# A nanobody against an HPr family phosphocarrier protein

A glutamate sits just beyond the end of a helix on this target, an HPr family phosphocarrier protein from Bacillaceae, placing a negative charge beside a patch of phenylalanines. The binder facing it is a nanobody. All structures here are computed, and so is every judgment that binding rises, falls or holds; nothing is measured.

Target sequence: MILSQIIVNIPRGLQARNTCRLYVIASSFECNIHIIYKGITCEMDLMDIMNLNVLERDELTLVANGKDEKDAISTLKKFLSEGKFSFNNN

Starting nanobody: QVQLQESGGGLVQAGSSLRLACAATGSISSILRIGWYRQAPGKQRGMVAIINIFGVTRYADSVKGRFTISRDNAKNTVYLQMNSLKPEDTATYYCHAKSTSGSGSSLGPESYWGQGTQVTVSS

Backbone model:
Amino acid sequence: MILSQIIVNIPRGLQARNTCRLYVIASSFECNIHIIYKGITCEMDLMDIMNLNVLERDELTLVANGKDEKDAISTLKKFLSEGKFSFNNN
Amino acid sequence: QVQLQESGGGLVQAGSSLRLACAATGSISSILRIGWYRQAPGKQRGMVAIINIFGVTRYADSVKGRFTISRDNAKNTVYLQMNSLKPEDTATYYCHAKSTSGSGSSLGPESYWGQGTQVTVSS
């Protein structure tokens, strides 16, 4: 299990498109992933994450538990903290 | 609906190589993760090698250094190069994919399985 505190540094925070991207990234890994934001625990569910209303410069905690938890946290951190998003289909 | 078709299995001598292919067809939005699982008679199906949409790979310890997974995104095909085959690698090899339909949270990612291809390694 890995907990990682992250400052969100993507334009518009976790709005519509960015929440979809987060969901896709998280779903590509085997491990269980959830978010803690302002004391609220949120599972990896598209509507629930959008309802958190996470803004740019907000802090959240990622929690990953499973075989690929290190790779999952690394990939999600690049997306959330650095704005890095790259994959090779759609 | 995604269909997975495996090919490349067969009967080989120990120490030989085989290359498996899994072609994905149908209504494909995004293949989030794809790879190979294997099942020998009387054993549970186990992960062999997987690759996700970001190119992150994971291998079973028993195949590390001998097997290599690769992906051709243009053809929606994944390959498993199996080198230095051992009798204990004998199994039915199944392709598995986790893919979205693109319809949002109500449909979510779904699991799809191929029919399997037999790999038999004789001593």
């Amino acid at each position: 299990m890995i907990l990682s505190q992250i400052i969100v540094n993507i334009p518009r925070g976790l709005q519509a498109r960015n929440t979809c991207r987060l969901y896709v990234i998280a779903s590509s890994f085997e491990c269980n992933i959830h978010i803690i934001y302002k004391g609220i625990t949120c599972e990896m569910d598209l509507m629930d994450i959008m309802n958190l209303n996470v803004l740019e410069r907000d802090e959240l905690t990622l929690v990953a538990n499973g075989k690929d938890e290190k790779d999952a946290i690394s990939t999600l951190k690049k997306f959330l903290s650095e704005g890095k998003f790259s994959f090779n289909n759609n | 609906q995604v269909q997975l078709q495996e090919s490349g299995g067969g009967l080989v001598q120990a120490g030989s190589s085989l290359r498996l292919a899994c072609a994905a067809t149908g209504s494909i939005s995004s293949i989030l993760r794809i790879g190979w699982y294997r099942q020998a008679p009387g054993k549970q199906r186990g992960m062999v090698a997987i690759i996700n949409i970001f190119g992150v790979t994971r291998y079973a310890d028993s195949v590390k250094g001998r097997f290599t997974i690769s992906r051709d995104n243009a053809k929606n095909t994944v390959y498993l190069q199996m080198n230095s085959l051992k009798p204990e690698d004998t199994a039915t090899y199944y392709c598995h994919a986790k893919s979205t339909s693109g319809s949002g949270s109500s449909l979510g990612p779904e699991s799809y399985w191929g029919q399997g291809t037999q790999v038999t390694v004789s001593s």

Residues are numbered sequentially along each chain, without an antibody numbering scheme. Every substitution is in the binder, and each mutant is built from and compared with the working design, the best one so far.

## 1. I50Y

Does I50Y, in CDR2, raise predicted binding? No, it lowers it.

Isoleucine and tyrosine both lie against the target's E30, and tyrosine adds a hydrogen bond to D68. The binder's R58 gains a hydrogen bond to the backbone of target K67 but loses its salt bridge with E30, while binder R33 loses its bond to the backbone of target S28. The bulky ring seems to disturb both arginines at a net cost.

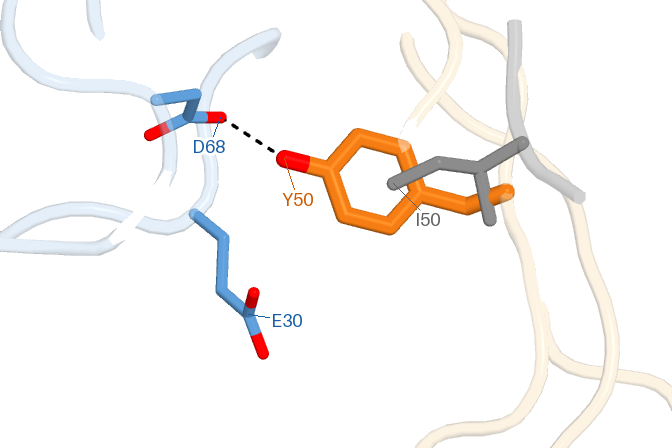
I50Y beside target E30 and D68, with the old side chain gray, the new one orange and target residues blue. Throughout, dashed lines are the polar contacts of just the one model drawn; the discussion ignores those that don't recur across predictions.

## 2. S30T, I50L, S105M

Are S30T, I50L and S105M together harmful or helpful to the modelled complex? Harmful.

Positions 30 (CDR1) and 105 (CDR3) make no lasting target contact before or after. L50 still meets the target's E30, yet binder R33 again loses its hydrogen bond to target S28. Side-chain shape at 50 may matter, though this mutant does not isolate it.

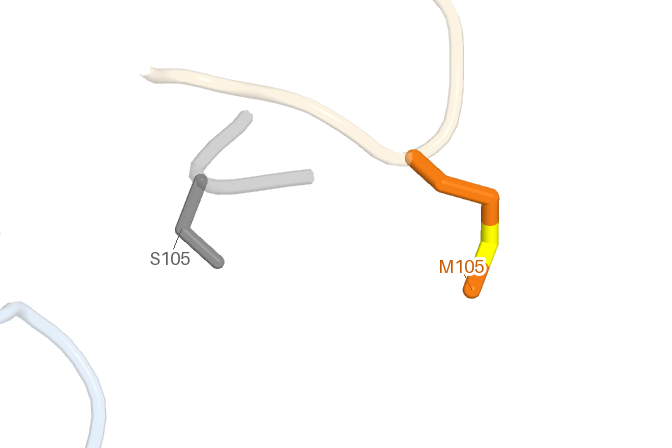
S105M, with the old binder laid onto the new pose and no target residue close enough to draw.

## 3. F54Y

Suppose F54Y is swapped into CDR2: is that an upgrade for predicted binding? No, a large downgrade.

The binder's F54 nestles among target I25, S28, F29, T75, S86 and F87. With tyrosine, the nanobody cannot be placed reliably. A hydroxyl is plausibly awkward in this largely nonpolar pocket, though an uncertain model cannot establish the cause.

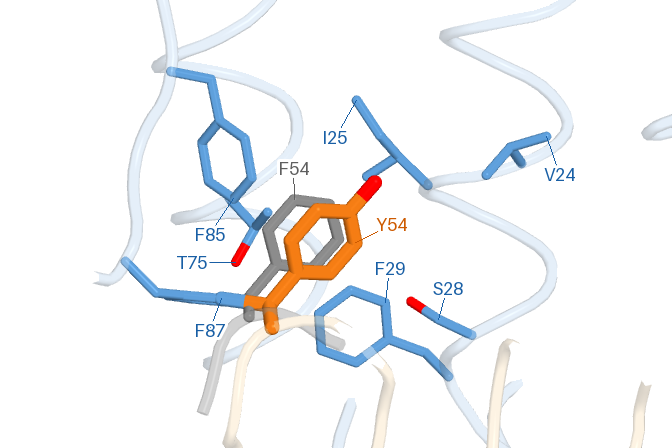
F54Y with target V24, I25, S28, F29, T75, F85 and F87.

## 4. R33M

Does R33M, in CDR1, help or hurt predicted binding? Neither.

The binder's R33 hydrogen-bonds to the backbone of target S28 and F29 and rests against E30. Methionine cannot donate such bonds. It lies on target V24 and S28 in a different pose, so the tie reflects another way of docking. The working design keeps arginine.

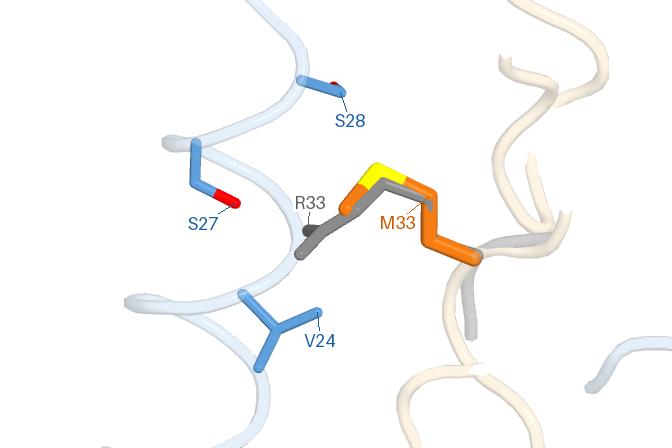
R33M with target V24, S27 and S28, the old binder laid onto the new pose.

## 5. V56Q

What does V56Q, in CDR2, do to predicted binding? It weakens it sharply.

Valine fits against the target's F29 and D71, whereas the mutant has no dependable docking position. Glutamine is longer and polar, probably a poor match for a snug spot beside an aromatic ring.

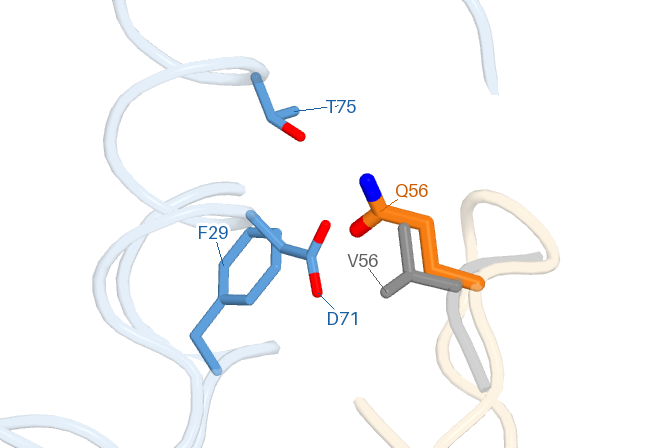
V56Q with target F29, D71 and T75, the mutant laid onto the earlier pose.

## 6. R33S, I53L, R58G

Is a mutant with R33S, I53L and R58G expected to bind more tightly or more loosely than the working design? Far more loosely.

It strips away both arginines around the target's E30, including the salt bridge from R58 in CDR2, and reshapes binder residue 53, which leans on target F87. No convincing pose emerges. The arginines are the likelier loss, but the substitutions cannot be separated.

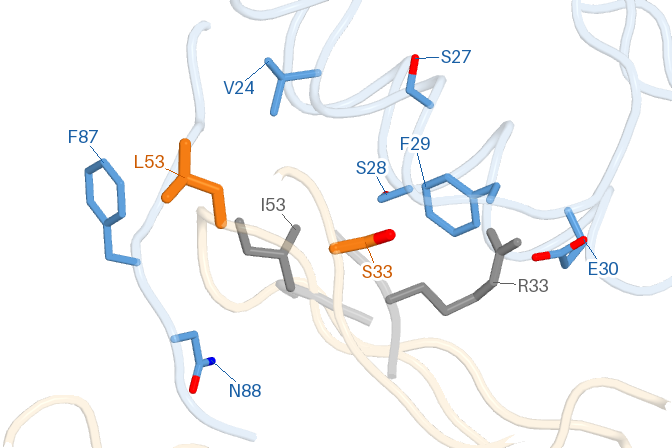
R33S and I53L with target V24, S27, S28, F29, E30, F87 and N88.

## 7. L32D, R33Y, I53Y

Do L32D, R33Y and I53Y raise predicted binding? No, they lower it greatly.

Aspartate puts a charge where the CDR1 leucine covers target S27 and S28. Tyrosines replace both the arginine that grips the target's backbone and the isoleucine beside target F87. The docking becomes uncertain, and any of these could be responsible.

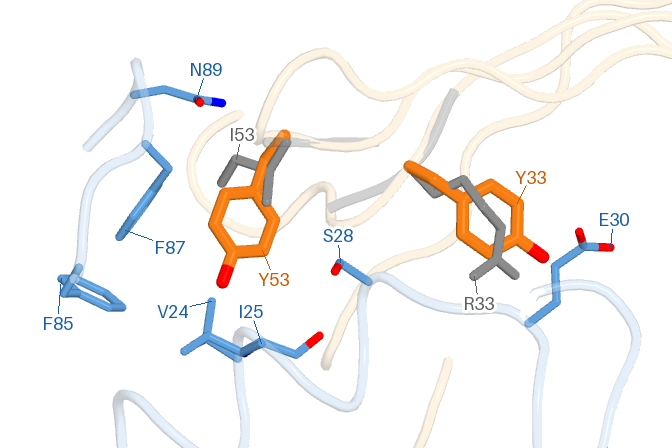
I53Y and R33Y near target S28, E30, F85 and F87, the mutant laid onto the earlier pose.

## 8. G108Q

Is G108Q, in CDR3, harmful or helpful to the modelled complex? Helpful.

Glycine and glutamine both only graze the target's Y23, so the contacts do not explain the gain. Replacing a flexible glycine may steady the loop. G108Q joins the working design.

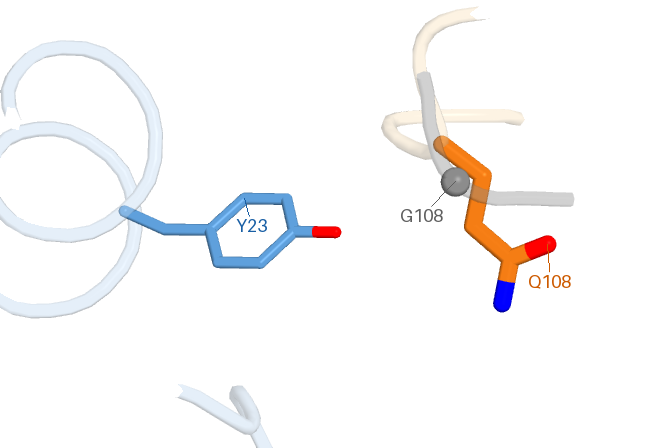
G108Q beside target Y23.

## 9. F54Y, G55Y, K98L

Would swapping in F54Y, G55Y and K98L upgrade predicted binding? No, it is a downgrade.

This time Y54 does settle against target I25, S28, F29, T75 and F87, so the pocket can accommodate it. In CDR2, Y55 reaches target N88, where glycine has no regular partner. In CDR3, leucine merely brushes target S27, giving up the hydrogen bond that K98 makes to its backbone. That loss or the hydroxyl at 54 could account for the decline.

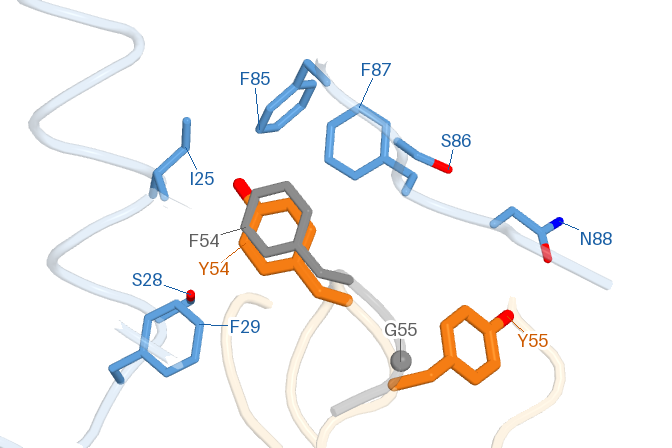
F54Y and G55Y with target I25, S28, F29, F85, S86, F87 and N88.

## 10. F54L

Does F54L help or hurt predicted binding? It hurts.

Leucine keeps the target's F29 and picks up F85, but lets go of I25, S28, T75, S86 and F87. Binder I53 gains a contact with target N89. Leucine is suitably nonpolar, yet apparently too short or wrongly shaped to fill the pocket.

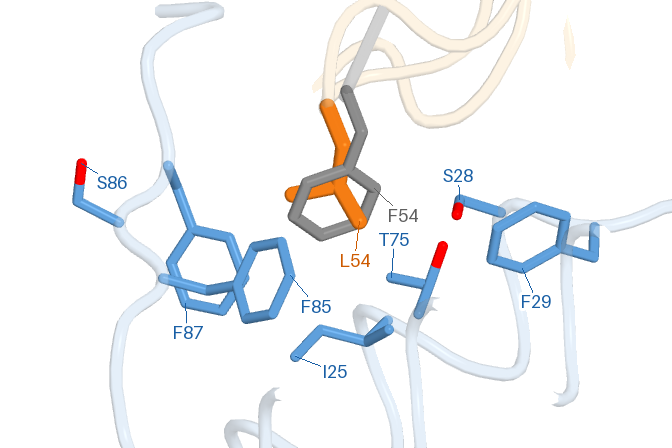
F54L with target I25, S28, F29, T75, F85, S86 and F87.

## 11. F54M

What does F54M do to predicted binding? It strengthens it.

Methionine holds target I25, T75 and F87, all of which leucine misses, while releasing S28, F29 and S86. Its flexible, unbranched chain may reach into the pocket more comfortably than a rigid ring, suggesting that fit matters more than breadth of contact. The working design takes on F54M.

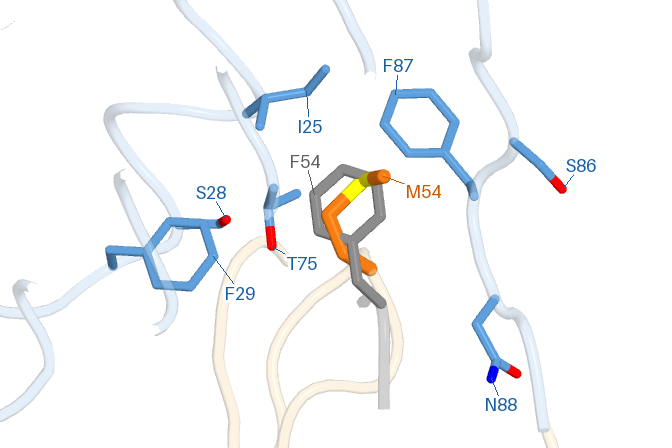
F54M with target I25, S28, F29, T75, S86, F87 and N88.

## 12. L32K, G55L, K98A

With L32K, G55L and K98A, should the nanobody bind more tightly or more loosely? The prediction is much more loosely.

Lysine brings a charge to the binder's contact with target S27 and S28, and alanine removes the hydrogen bond to S27's backbone. Leucine adds bulk where glycine skims target N88. No trustworthy pose remains, and the blame cannot be divided.

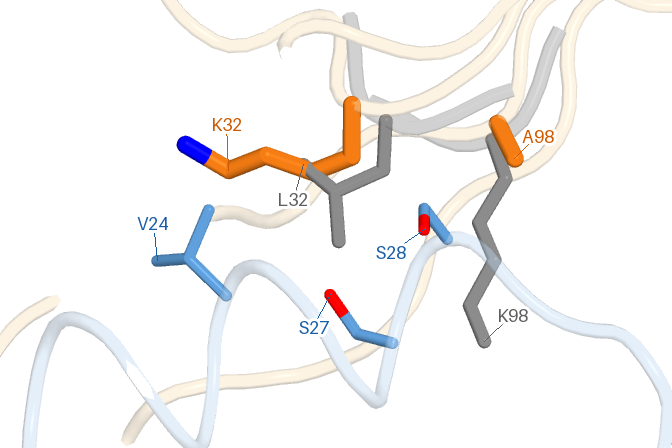
L32K and K98A with target V24, S27 and S28.

## 13. S29T, S30R, P109L

Do S29T, S30R and P109L raise predicted binding? They do.

In CDR1, position 29 stays clear of the target, while the new R30 lies against target F87, a favorable partner for arginine's flat, charged end. In CDR3, proline at this stage only skims target Y23, whereas leucine rests on Y23 and S27. Either new contact could supply the gain, and all three substitutions enter the working design.

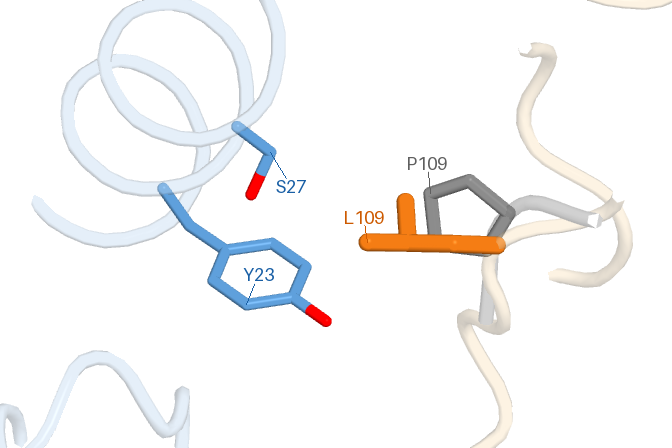
P109L with target Y23 and S27.

## 14. I50T, N52G, L109T

Are I50T, N52G and L109T harmful or helpful to the modelled complex? Very harmful.

T50 falls away from target E30, glycine in CDR2 forfeits N52's hydrogen bond to target S28, and T109 hardly reaches target Y23 and S27. Binder R33 also loses its hold on target F29 and E30. New contacts from binder R58 to target D68, and from binder N73 to the backbone of target N89, do not compensate. The smaller side chains appear to loosen the interface together.

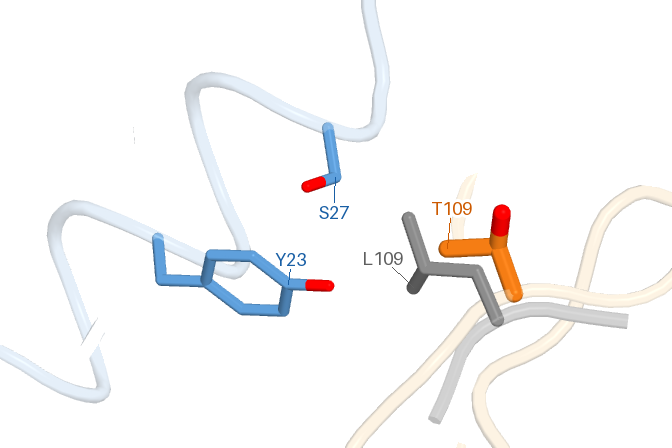
L109T with target Y23 and S27.

## 15. I28T

Suppose I28T is swapped into CDR1: is that an upgrade for predicted binding? No, more of a wash.

Neither side chain engages the target, which probably explains the tolerance. Binder N73 gains a hydrogen bond and contact with target N89, without evident benefit. The working design retains isoleucine.

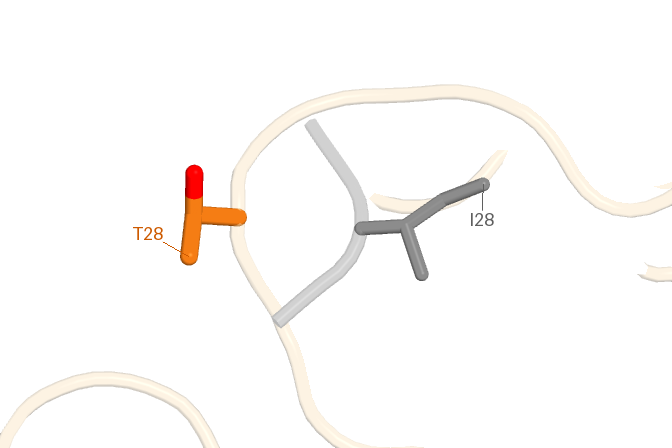
I28T, with no target residue close enough to draw.

## 16. R30S, R33A, R58K

Do R30S, R33A and R58K help or hurt predicted binding? They hurt.

The pose changes, and binder S30 leaves target F87. Alanine at 33 trades the backbone hydrogen bonds for glancing contact with target V24 and F87. Lysine at 58 keeps the positive charge, but abandons target E30 and K67 and just brushes S27 and S28. The arginines seem collectively to orient the nanobody.

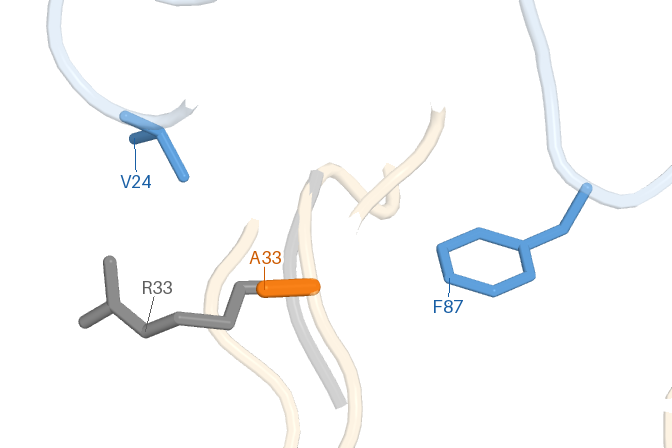
R33A with target V24 and F87, the old binder laid onto the new pose.

## 17. R30L, L32S, N52D

Is tighter or looser binding expected with R30L, L32S and N52D? Far looser.

Leucine replaces the arginine on target F87, and serine shrinks the cover over target S27 and S28. Aspartate, unlike asparagine, cannot donate a side-chain hydrogen bond to target S28, and it brings negative charge toward an acidic loop. With the docking unresolved, no single cause stands out.

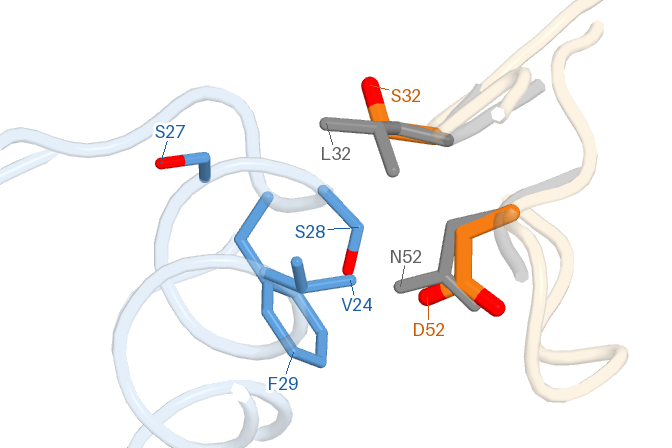
N52D and L32S with target V24, S27, S28 and F29, the mutant laid onto the earlier pose.

## What this target wants

The best design is mutant 13, carrying S29T, S30R, F54M, G108Q and P109L. It is predicted to bind far better than the starting nanobody, with a confidently modelled interface.

Final sequence: QVQLQESGGGLVQAGSSLRLACAATGSITRILRIGWYRQAPGKQRGMVAIINIMGVTRYADSVKGRFTISRDNAKNTVYLQMNSLKPEDTATYYCHAKSTSGSGSSLQLESYWGQGTQVTVSS

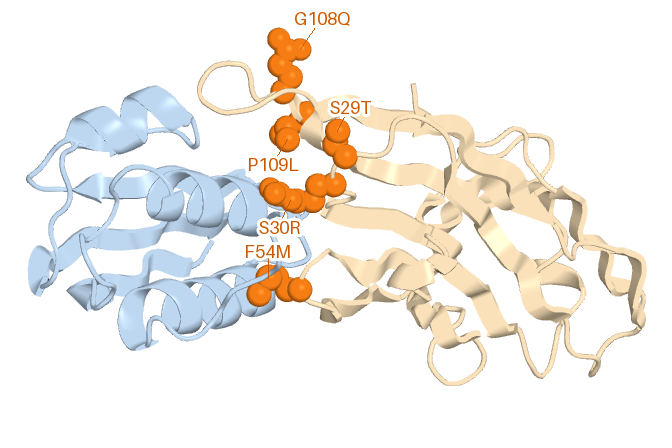
The final complex, target pale blue and binder pale orange, with side chains that differ from the start as orange spheres.

The predictions favor a polar grip on the target's stretch from S27 to E30. Binder R33 and K98 hydrogen-bond to its backbone, N52 bonds to S28, and R58 pairs with E30, against which I50 also rests. Every mutant lacking R33 shifts pose or has no reliable one.

They also favor well-fitted nonpolar side chains. Methionine does best at binder position 54, finishing against target I25, T75 and F85, with compact V56 beside target F29 and D71. Binder I53 and R30 meet target F87, L32 covers target S27 and S28, and L107 and L109 lie on target Y23. Glutamine is preferred to glycine at 108, for reasons the contacts leave open.

The predictions argue against tyrosine at 50, tyrosine or leucine at 54, and glutamine at 56. Charged or small polar residues at 32, loss of K98, and trimming at 50, 52 or 109 also look unfavorable, though those appear only alongside other substitutions.